User: What chemical problem does this site on the ribonuclease P protein component from an Armatimonadota bacterium pose for a nanobody?

Advisor: It mixes helical surfaces, where glycines leave the backbone exposed beside aromatic side chains, with a loop rich in serine and arginine. A binder must cover nonpolar surface without stranding polar groups. The structures and outcomes here are all computed, with no measured affinities behind them.

User: The target sequence is MLPRKERLTDSEEFGQVFRRGRGVGGPLMLLKALKVRDDRVRVGVSVSRKLGKAVARNRAKRLLREAARRYVGAIRPGYDVVLVAKEGLASASFQEIVGSLGSLLFQARLLCSRRSPAESSSG

The starting nanobody, our first parent sequence, is QVQLVESGGGLVQAGGSLRLSCAASGSISSLLAVGWYRQAPGKQRELVAVIFVGGITGYADSVEGRSTISSDNAKNTVYLQLSSLKPEDTAVYYCNALETYGDPDYGNYNYWGQGTQVTVSS

Backbone model:
């Protein structure tokens, strides 16, 4: 589960990202991202009604939040990100979900690197 | 800490092919992504290809259709097959690994190899 400070939970702020954010998509999910004024990163998760019934949607939401947790430290600061699970995610493995999220973050130019301590010291 | 060693570079004629290898000191199945970057003299380092956990791949426009990235988890190695090479592909090619720690204060680390030279003659 995402740390509380990286959760996008306010419904108006969530709606702003969905309406105004720039989007990329694939078969498992849609990603929307909106630049914000401070250096925070927050991720909100929703699930398409087409994915299935409440139990399936709640499981999909949990898996997508956990996938997002894996990437939150690598997301470029200053963005609110919304992820929408699509129908195809219902049958996807966790690794497929994590990989798909990584690919969408890459396409959106949101992956930001930190130099390793060893690399930064070598000159 | 992950150590990365590139190999497979060299001199090749235009139209030729090379297979670059990136051997990791640890299990590549624990990494979020492994990618290849390249840097030509006087230019910024640019992404060439990336493979994510679960096998999903991404390619730069300049090499799409001419490159394939793949992994062999048993050998802890990621490969970049380059074909239809052009003089513009001449660069030092670097392997990069993205790893996450569970502590958000540390963030994610990128580890870089030392690079392997690819030279494409016309």

Numbering runs sequentially along each chain, without an antibody scheme. Nanobody F52, in CDR2, rests against target G99, G102, S103 and L111. What does F52->N do?

Advisor: Predicted affinity is much lower, and the mutant has no reliable pose. A small polar amide probably cannot replace a ring lying over the helix's glycines. F52 stays.

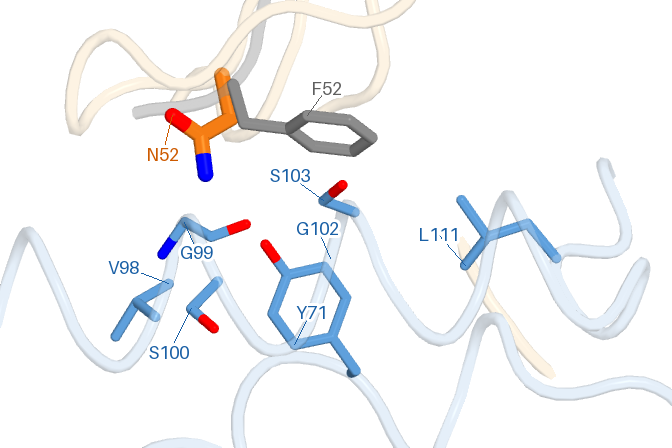
F52->N, overlaid on the parent pose near target G99, G102, S103 and L111, with the old side chain gray, the new one orange and target residues blue. Here and below, any dashes link polar atoms that lie close in one sampled model; some don't hold up in repeat predictions, and the text doesn't count them.

User: In CDR3, N108 touches target G73, and N110 hydrogen-bonds to target S113. What about N108->D with N110->K?

Advisor: The calculation disfavors the pair, so it is dropped. The mutant cannot be placed with confidence. Either new charge could be responsible, as could the loss of either amide.

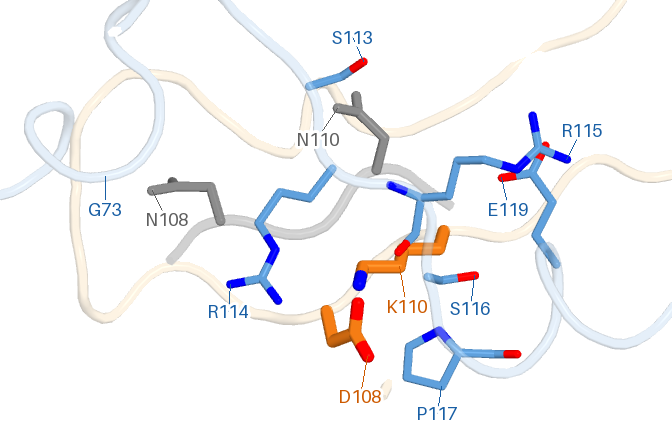
N108->D and N110->K, overlaid on the parent pose near target G73 and S113 to P117.

User: I56, in CDR2, lies against target G99 and S100. How does I56->N fare?

Advisor: It comes out ahead in the prediction and enters the parent sequence. N56 still touches target G99 and hydrogen-bonds to the backbone of target S100, while the backbone of nanobody T57 bonds to target S103. This part of the helix seems to suit a polar partner.

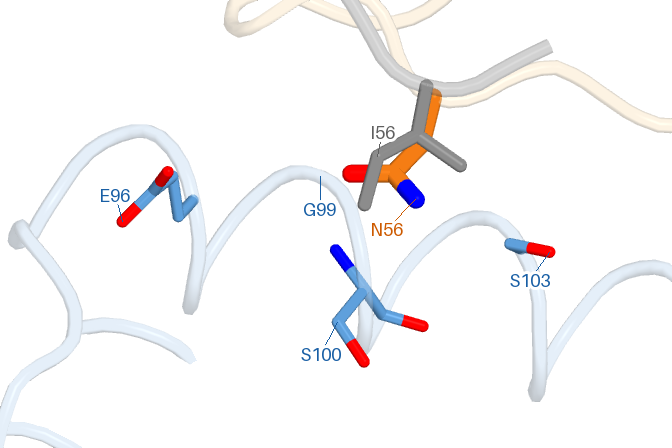
I56->N beside target E96, G99, S100 and S103.

User: CDR3's G107 only grazes target G73, R114 and R115. And G107->N?

Advisor: Predicted affinity is about the same, so G107 remains. The asparagine finds no lasting contact. Nanobody F52 reaches target F106 and nanobody Y106 reaches target R69 and V72, but the T57 bond disappears, perhaps offsetting those gains.

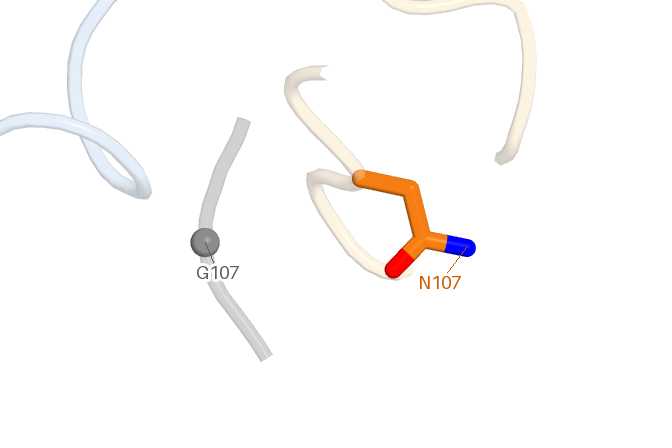
G107->N, with the old binder overlaid on the new pose and no target residue close enough to draw.

User: In this parent, N108 hydrogen-bonds to the backbone of target R70, G73 and A74, while N110 brushes target S113, R115 and P117. What happens with N108->F and N110->S?

Advisor: This mutant is less likely to bind, by the model, and is set aside. No dependable pose emerges. A phenyl ring cannot make an amide's hydrogen bonds, so I suspect position 108, though neither mutation is tested alone.

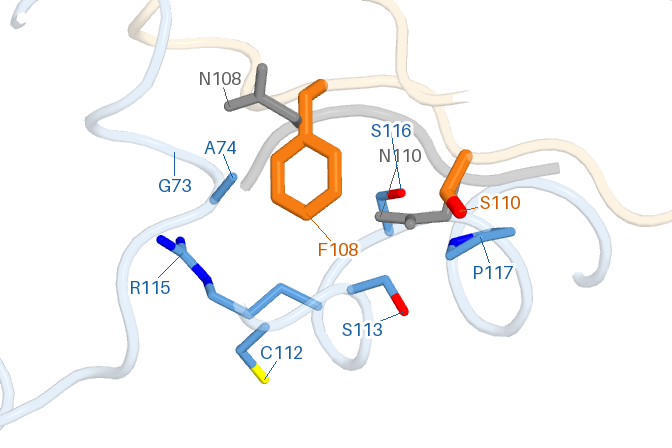
N108->F and N110->S near target G73, A74, S113, R115 and P117.

User: F52 now touches target Y71 as well as G99, G102, S103 and L111, and N110 has those same faint contacts. What of F52->N with N110->Q?

Advisor: Together they are predicted to destabilize the complex severely, and neither is kept. The pose is again uncertain. F52->N alone had a similar effect, so this says little about the glutamine.

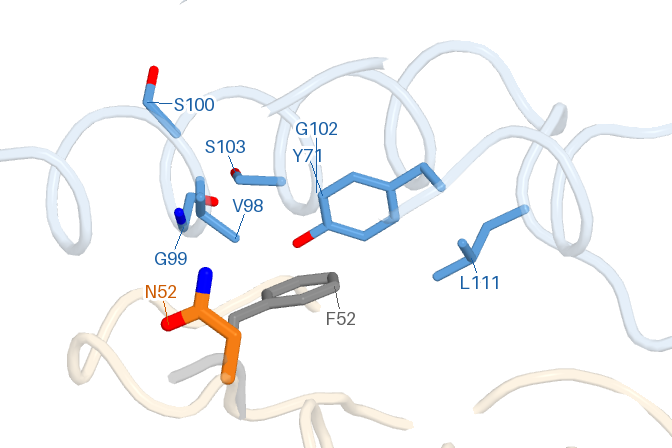
F52->N, overlaid on the parent pose near target Y71, G99, G102, S103 and L111.

User: Suppose only N110 changes, from its light touch on target S113, R115 and P117. How does N110->F compare?

Advisor: It comes out level in the prediction and is not adopted. The ring settles against target C112 and S113. Elsewhere, nanobody F52 trades target Y71 for F106, the hydrogen bond to target R70 passes from nanobody Y101 to T100, and the T57 bond goes. The target's loop apparently accommodates a ring without rewarding it.

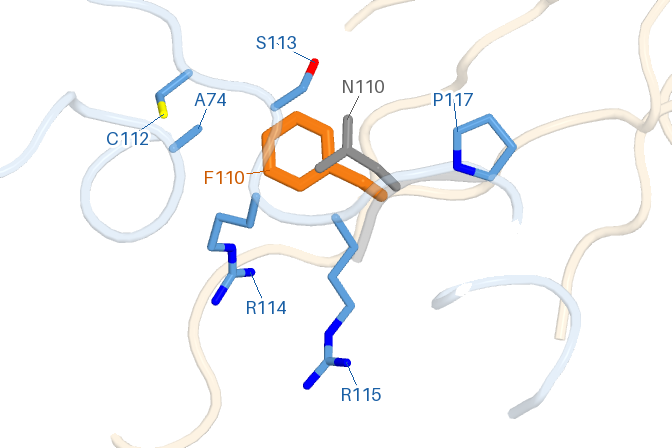
N110->F beside target C112, S113, R114 and R115.

User: Take F52 again, against target Y71, G99, G102, S103 and L111. What does F52->Y do?

Advisor: The calculation strongly disfavors it, so phenylalanine stays. Although only a hydroxyl is added, no trustworthy pose results. That group may lack room, or be buried without a partner; aromatic character alone seems insufficient.

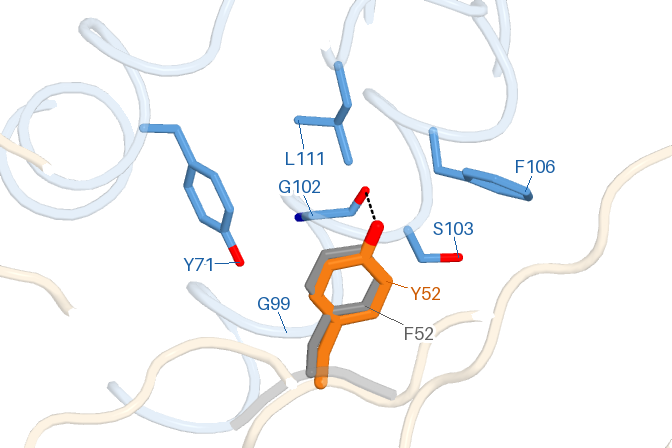
F52->Y near target Y71, G99, G102, S103, F106 and L111.

User: CDR3's T100 leans on target R70. What is the outcome of T100->G?

Advisor: Predicted affinity is higher, and this becomes the parent sequence. The glycine hardly meets target R70. Nanobody F52 shifts from target Y71 to F106, and the hydrogen bonds from nanobody T57 and Y101 are lost. These contacts do not explain the gain; glycine may let CDR3 bend more comfortably.

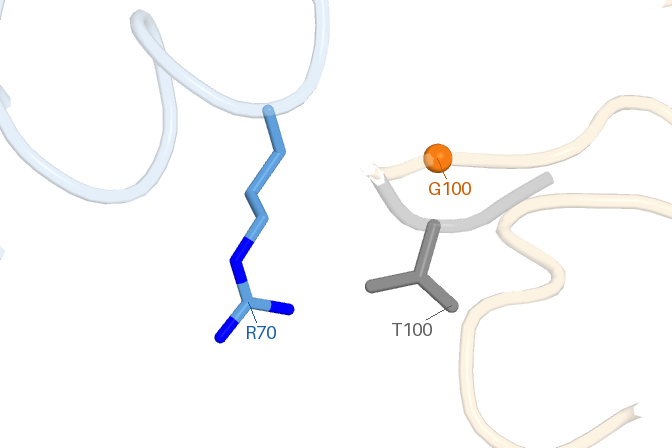
T100->G beside target R70.

User: Also in CDR3, P104 touches target P3, and G107 skims target G73. How about P104->R with G107->Q?

Advisor: The pair is favored by the calculation, and both carry forward. Neither new residue holds a contact with the target. However, nanobody Y101 gains a backbone-to-backbone hydrogen bond with target R70 and a contact with target G73. The benefit may come from reshaping the loop, but cannot be assigned to either mutation.

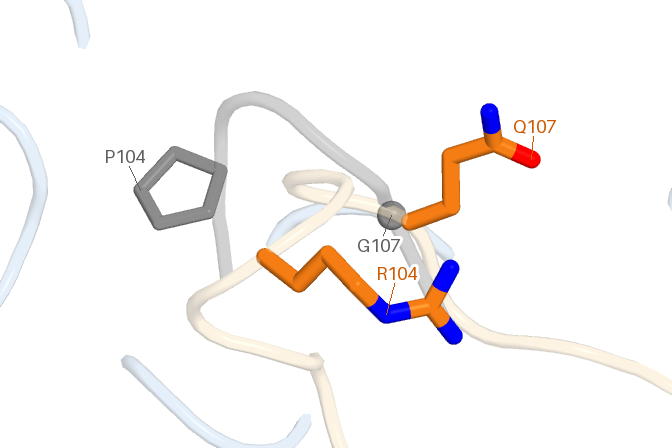
P104->R and G107->Q, with the old binder overlaid on the new pose and no target residue close enough to draw.

User: V53, in CDR2, sits against target Q95 and V98. Does V53->I matter?

Advisor: Predicted affinity is essentially unchanged, so valine remains. Isoleucine meets the same residues, and its extra carbon seems to add nothing useful.

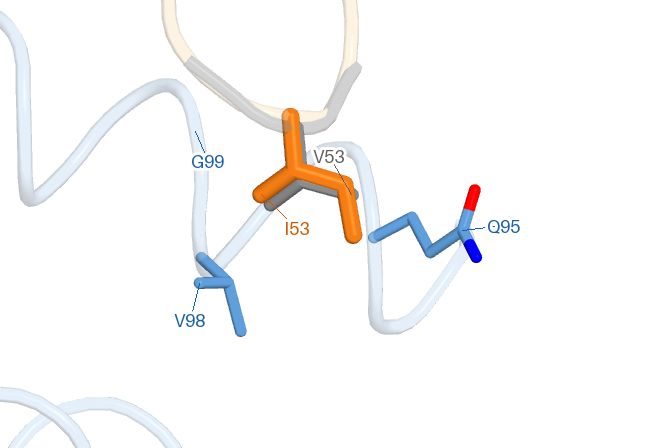
V53->I beside target Q95, V98 and G99.

User: CDR3's Y101 covers target P3, R69, R70, V72 and G73, and its backbone bonds to R69 and R70. N110 bonds to the backbone of target R114. What about Y101->G with N110->Y?

Advisor: By the model, this mutant is about as likely to bind as the parent sequence, which stands. Nanobody G101 keeps the backbone bond to target R70, while nanobody G102 and Y106 engage target R69. Y110 lies against target C112 and S113, and its backbone bonds to target R115 and S116. The ring at 101 may be dispensable, or the new contacts may compensate.

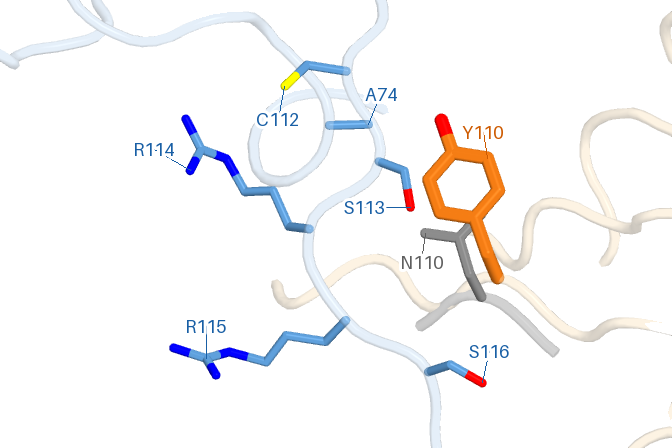
N110->Y beside target C112 to S116.

User: F52 currently contacts target G99, G102, S103, F106 and L111. How does F52->H fare?

Advisor: It comes out behind in the prediction and is discarded. Histidine retains target G99, G102 and S103 but misses F106 and L111, and nanobody Y101 loses its backbone bond to target R69. The smaller, more polar ring probably covers the helix while falling short of the hydrophobic side chains.

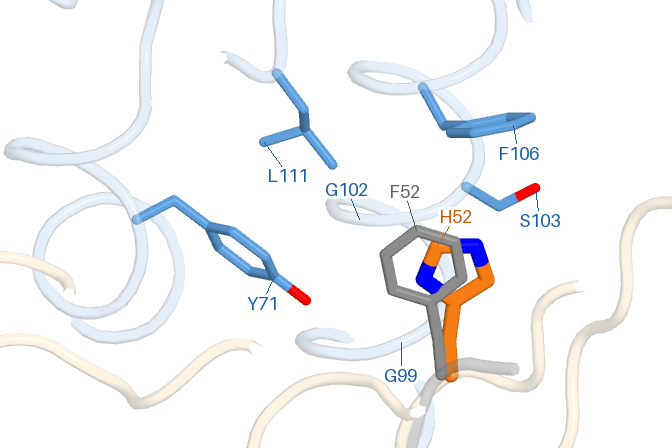
F52->H near target G99, G102, S103, F106 and L111.

User: With F52 in that same spot and N110 bonded to the backbone of target R114, what do F52->N and N110->S do together?

Advisor: The mutant is far less likely to bind, by the model, so the parent sequence holds. Its placement is unresolved. As in the other N52 mutants, losing the phenyl ring is probably enough to account for this.

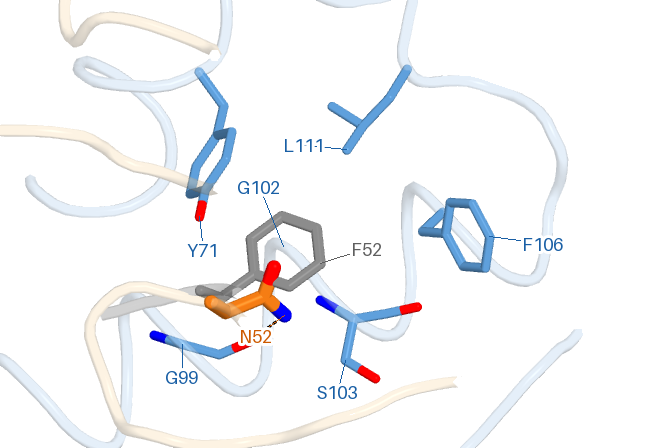
F52->N near target Y71, G99, G102, S103, F106 and L111.

User: CDR2's G58 scarcely reaches target F106. Y101 spans target P3, R69, R70, V72 and G73, with backbone bonds to R69 and R70. What of G58->D with Y101->A?

Advisor: They are predicted to stabilize the complex, and both join the parent sequence. D58 hydrogen-bonds to target S103 and Q107 and rests on target F106. A101 preserves the backbone bonds and still touches target R70, while nanobody Y106 gains target V72. The carboxylate's new partners offer a plausible explanation, though the alanine may contribute too.

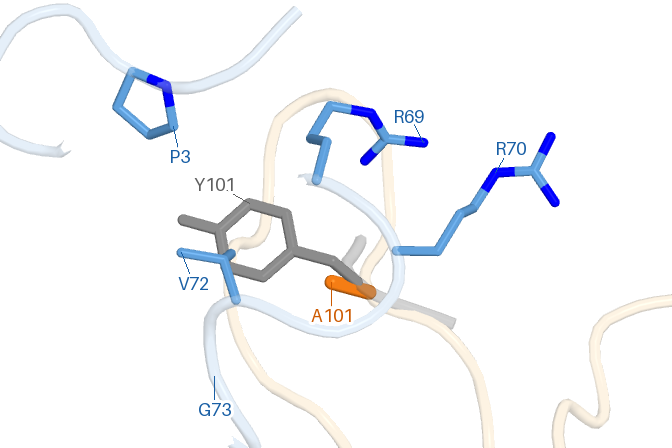
Y101->A beside target P3, R69, R70, V72 and G73.

User: D103, in CDR3, forms a salt bridge with target R69. What does D103->E change?

Advisor: The calculation shows no real preference, and aspartate stays. Glutamate makes only glancing contact with target R69, which suggests that this salt bridge contributes little.

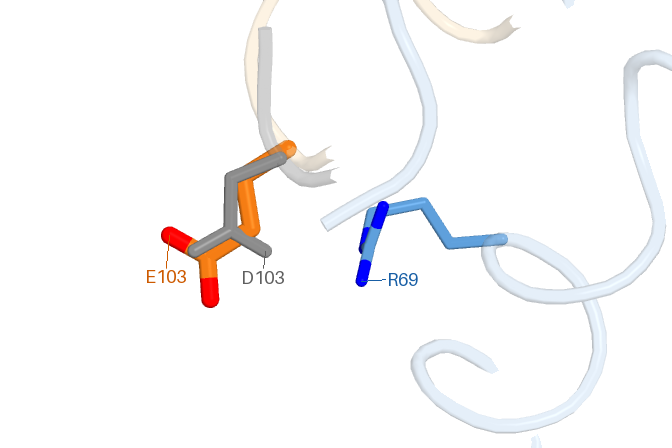
D103->E beside target R69.

User: CDR3's Y109 lies against target P117. And Y109->P?

Advisor: Predicted affinity hardly moves, so tyrosine is retained. Proline has no persistent contact with the target, suggesting that the contact with target P117 is peripheral.

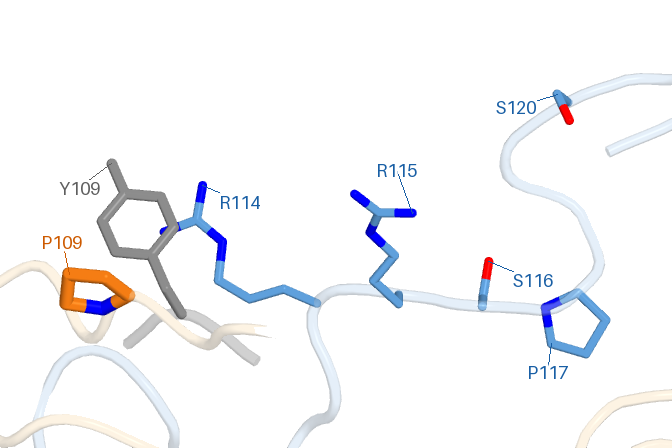
Y109->P near target R114 to P117 and S120.

User: N110 now touches and hydrogen-bonds to target R114. How does N110->E do?

Advisor: It finishes about even in the prediction and is not taken up. Glutamate touches target S113 and R114, bonding to S113 and to the backbone of R114. Despite the neighboring arginines, no salt bridge appears, and one set of polar contacts probably just replaces another.

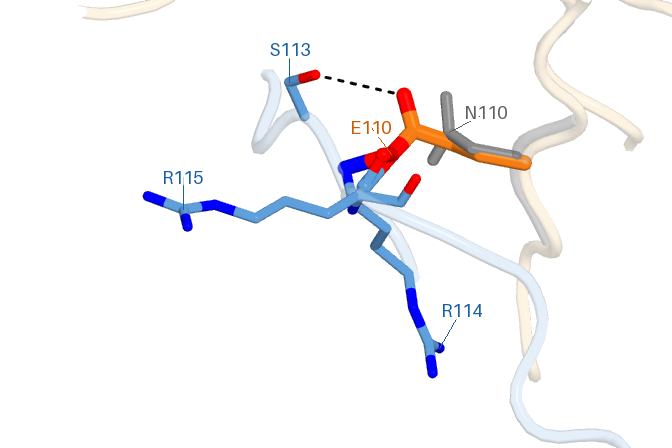
N110->E beside target S113, R114 and R115.

User: Which design is best overall?

Advisor: The one carrying I56->N, G58->D, T100->G, Y101->A, P104->R and G107->Q. Its predicted affinity is much higher than the starting nanobody's, and its interface is modelled with confidence.

Its sequence is QVQLVESGGGLVQAGGSLRLSCAASGSISSLLAVGWYRQAPGKQRELVAVIFVGGNTDYADSVEGRSTISSDNAKNTVYLQLSSLKPEDTAVYYCNALEGAGDRDYQNYNYWGQGTQVTVSS

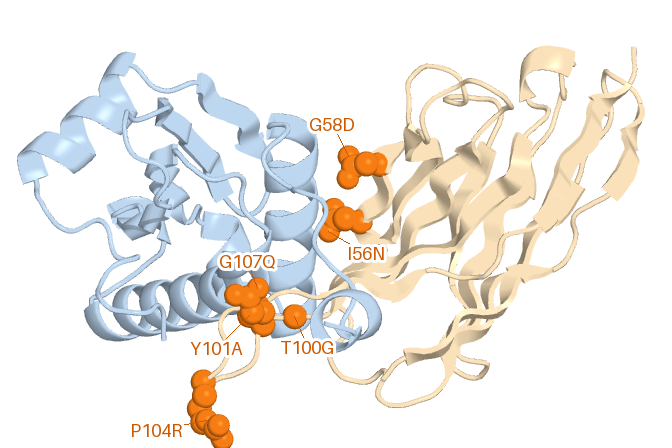
The whole final complex, with the target pale blue, the binder pale orange and side chains that differ from the start as orange spheres.

User: What does this target want from a binder?

Advisor: Most clearly, the predictions favor phenylalanine at nanobody position 52, covering target G99 and G102 and reaching F106 and L111. Nanobody L47 and V50 add nonpolar contact with target F106, and valine or isoleucine serves at 53. Alongside, they favor hydrogen-bonding side chains: N56 for the backbone of target S100 and, on evidence from a paired mutation, D58 for target S103 and Q107.

In CDR3, the favored design has small residues at 100 and 101, backbone bonds to target R69 and R70, and N108 bonded to the backbone of target R70, G73 and A74. Its R104 and Q107 may help through loop shape. The substitutions tried singly at nanobody 103, 109 and 110 make little predicted difference.

The predictions argue against asparagine, histidine or tyrosine at 52 and, less certainly because position 110 changed too, against aspartate or phenylalanine at 108.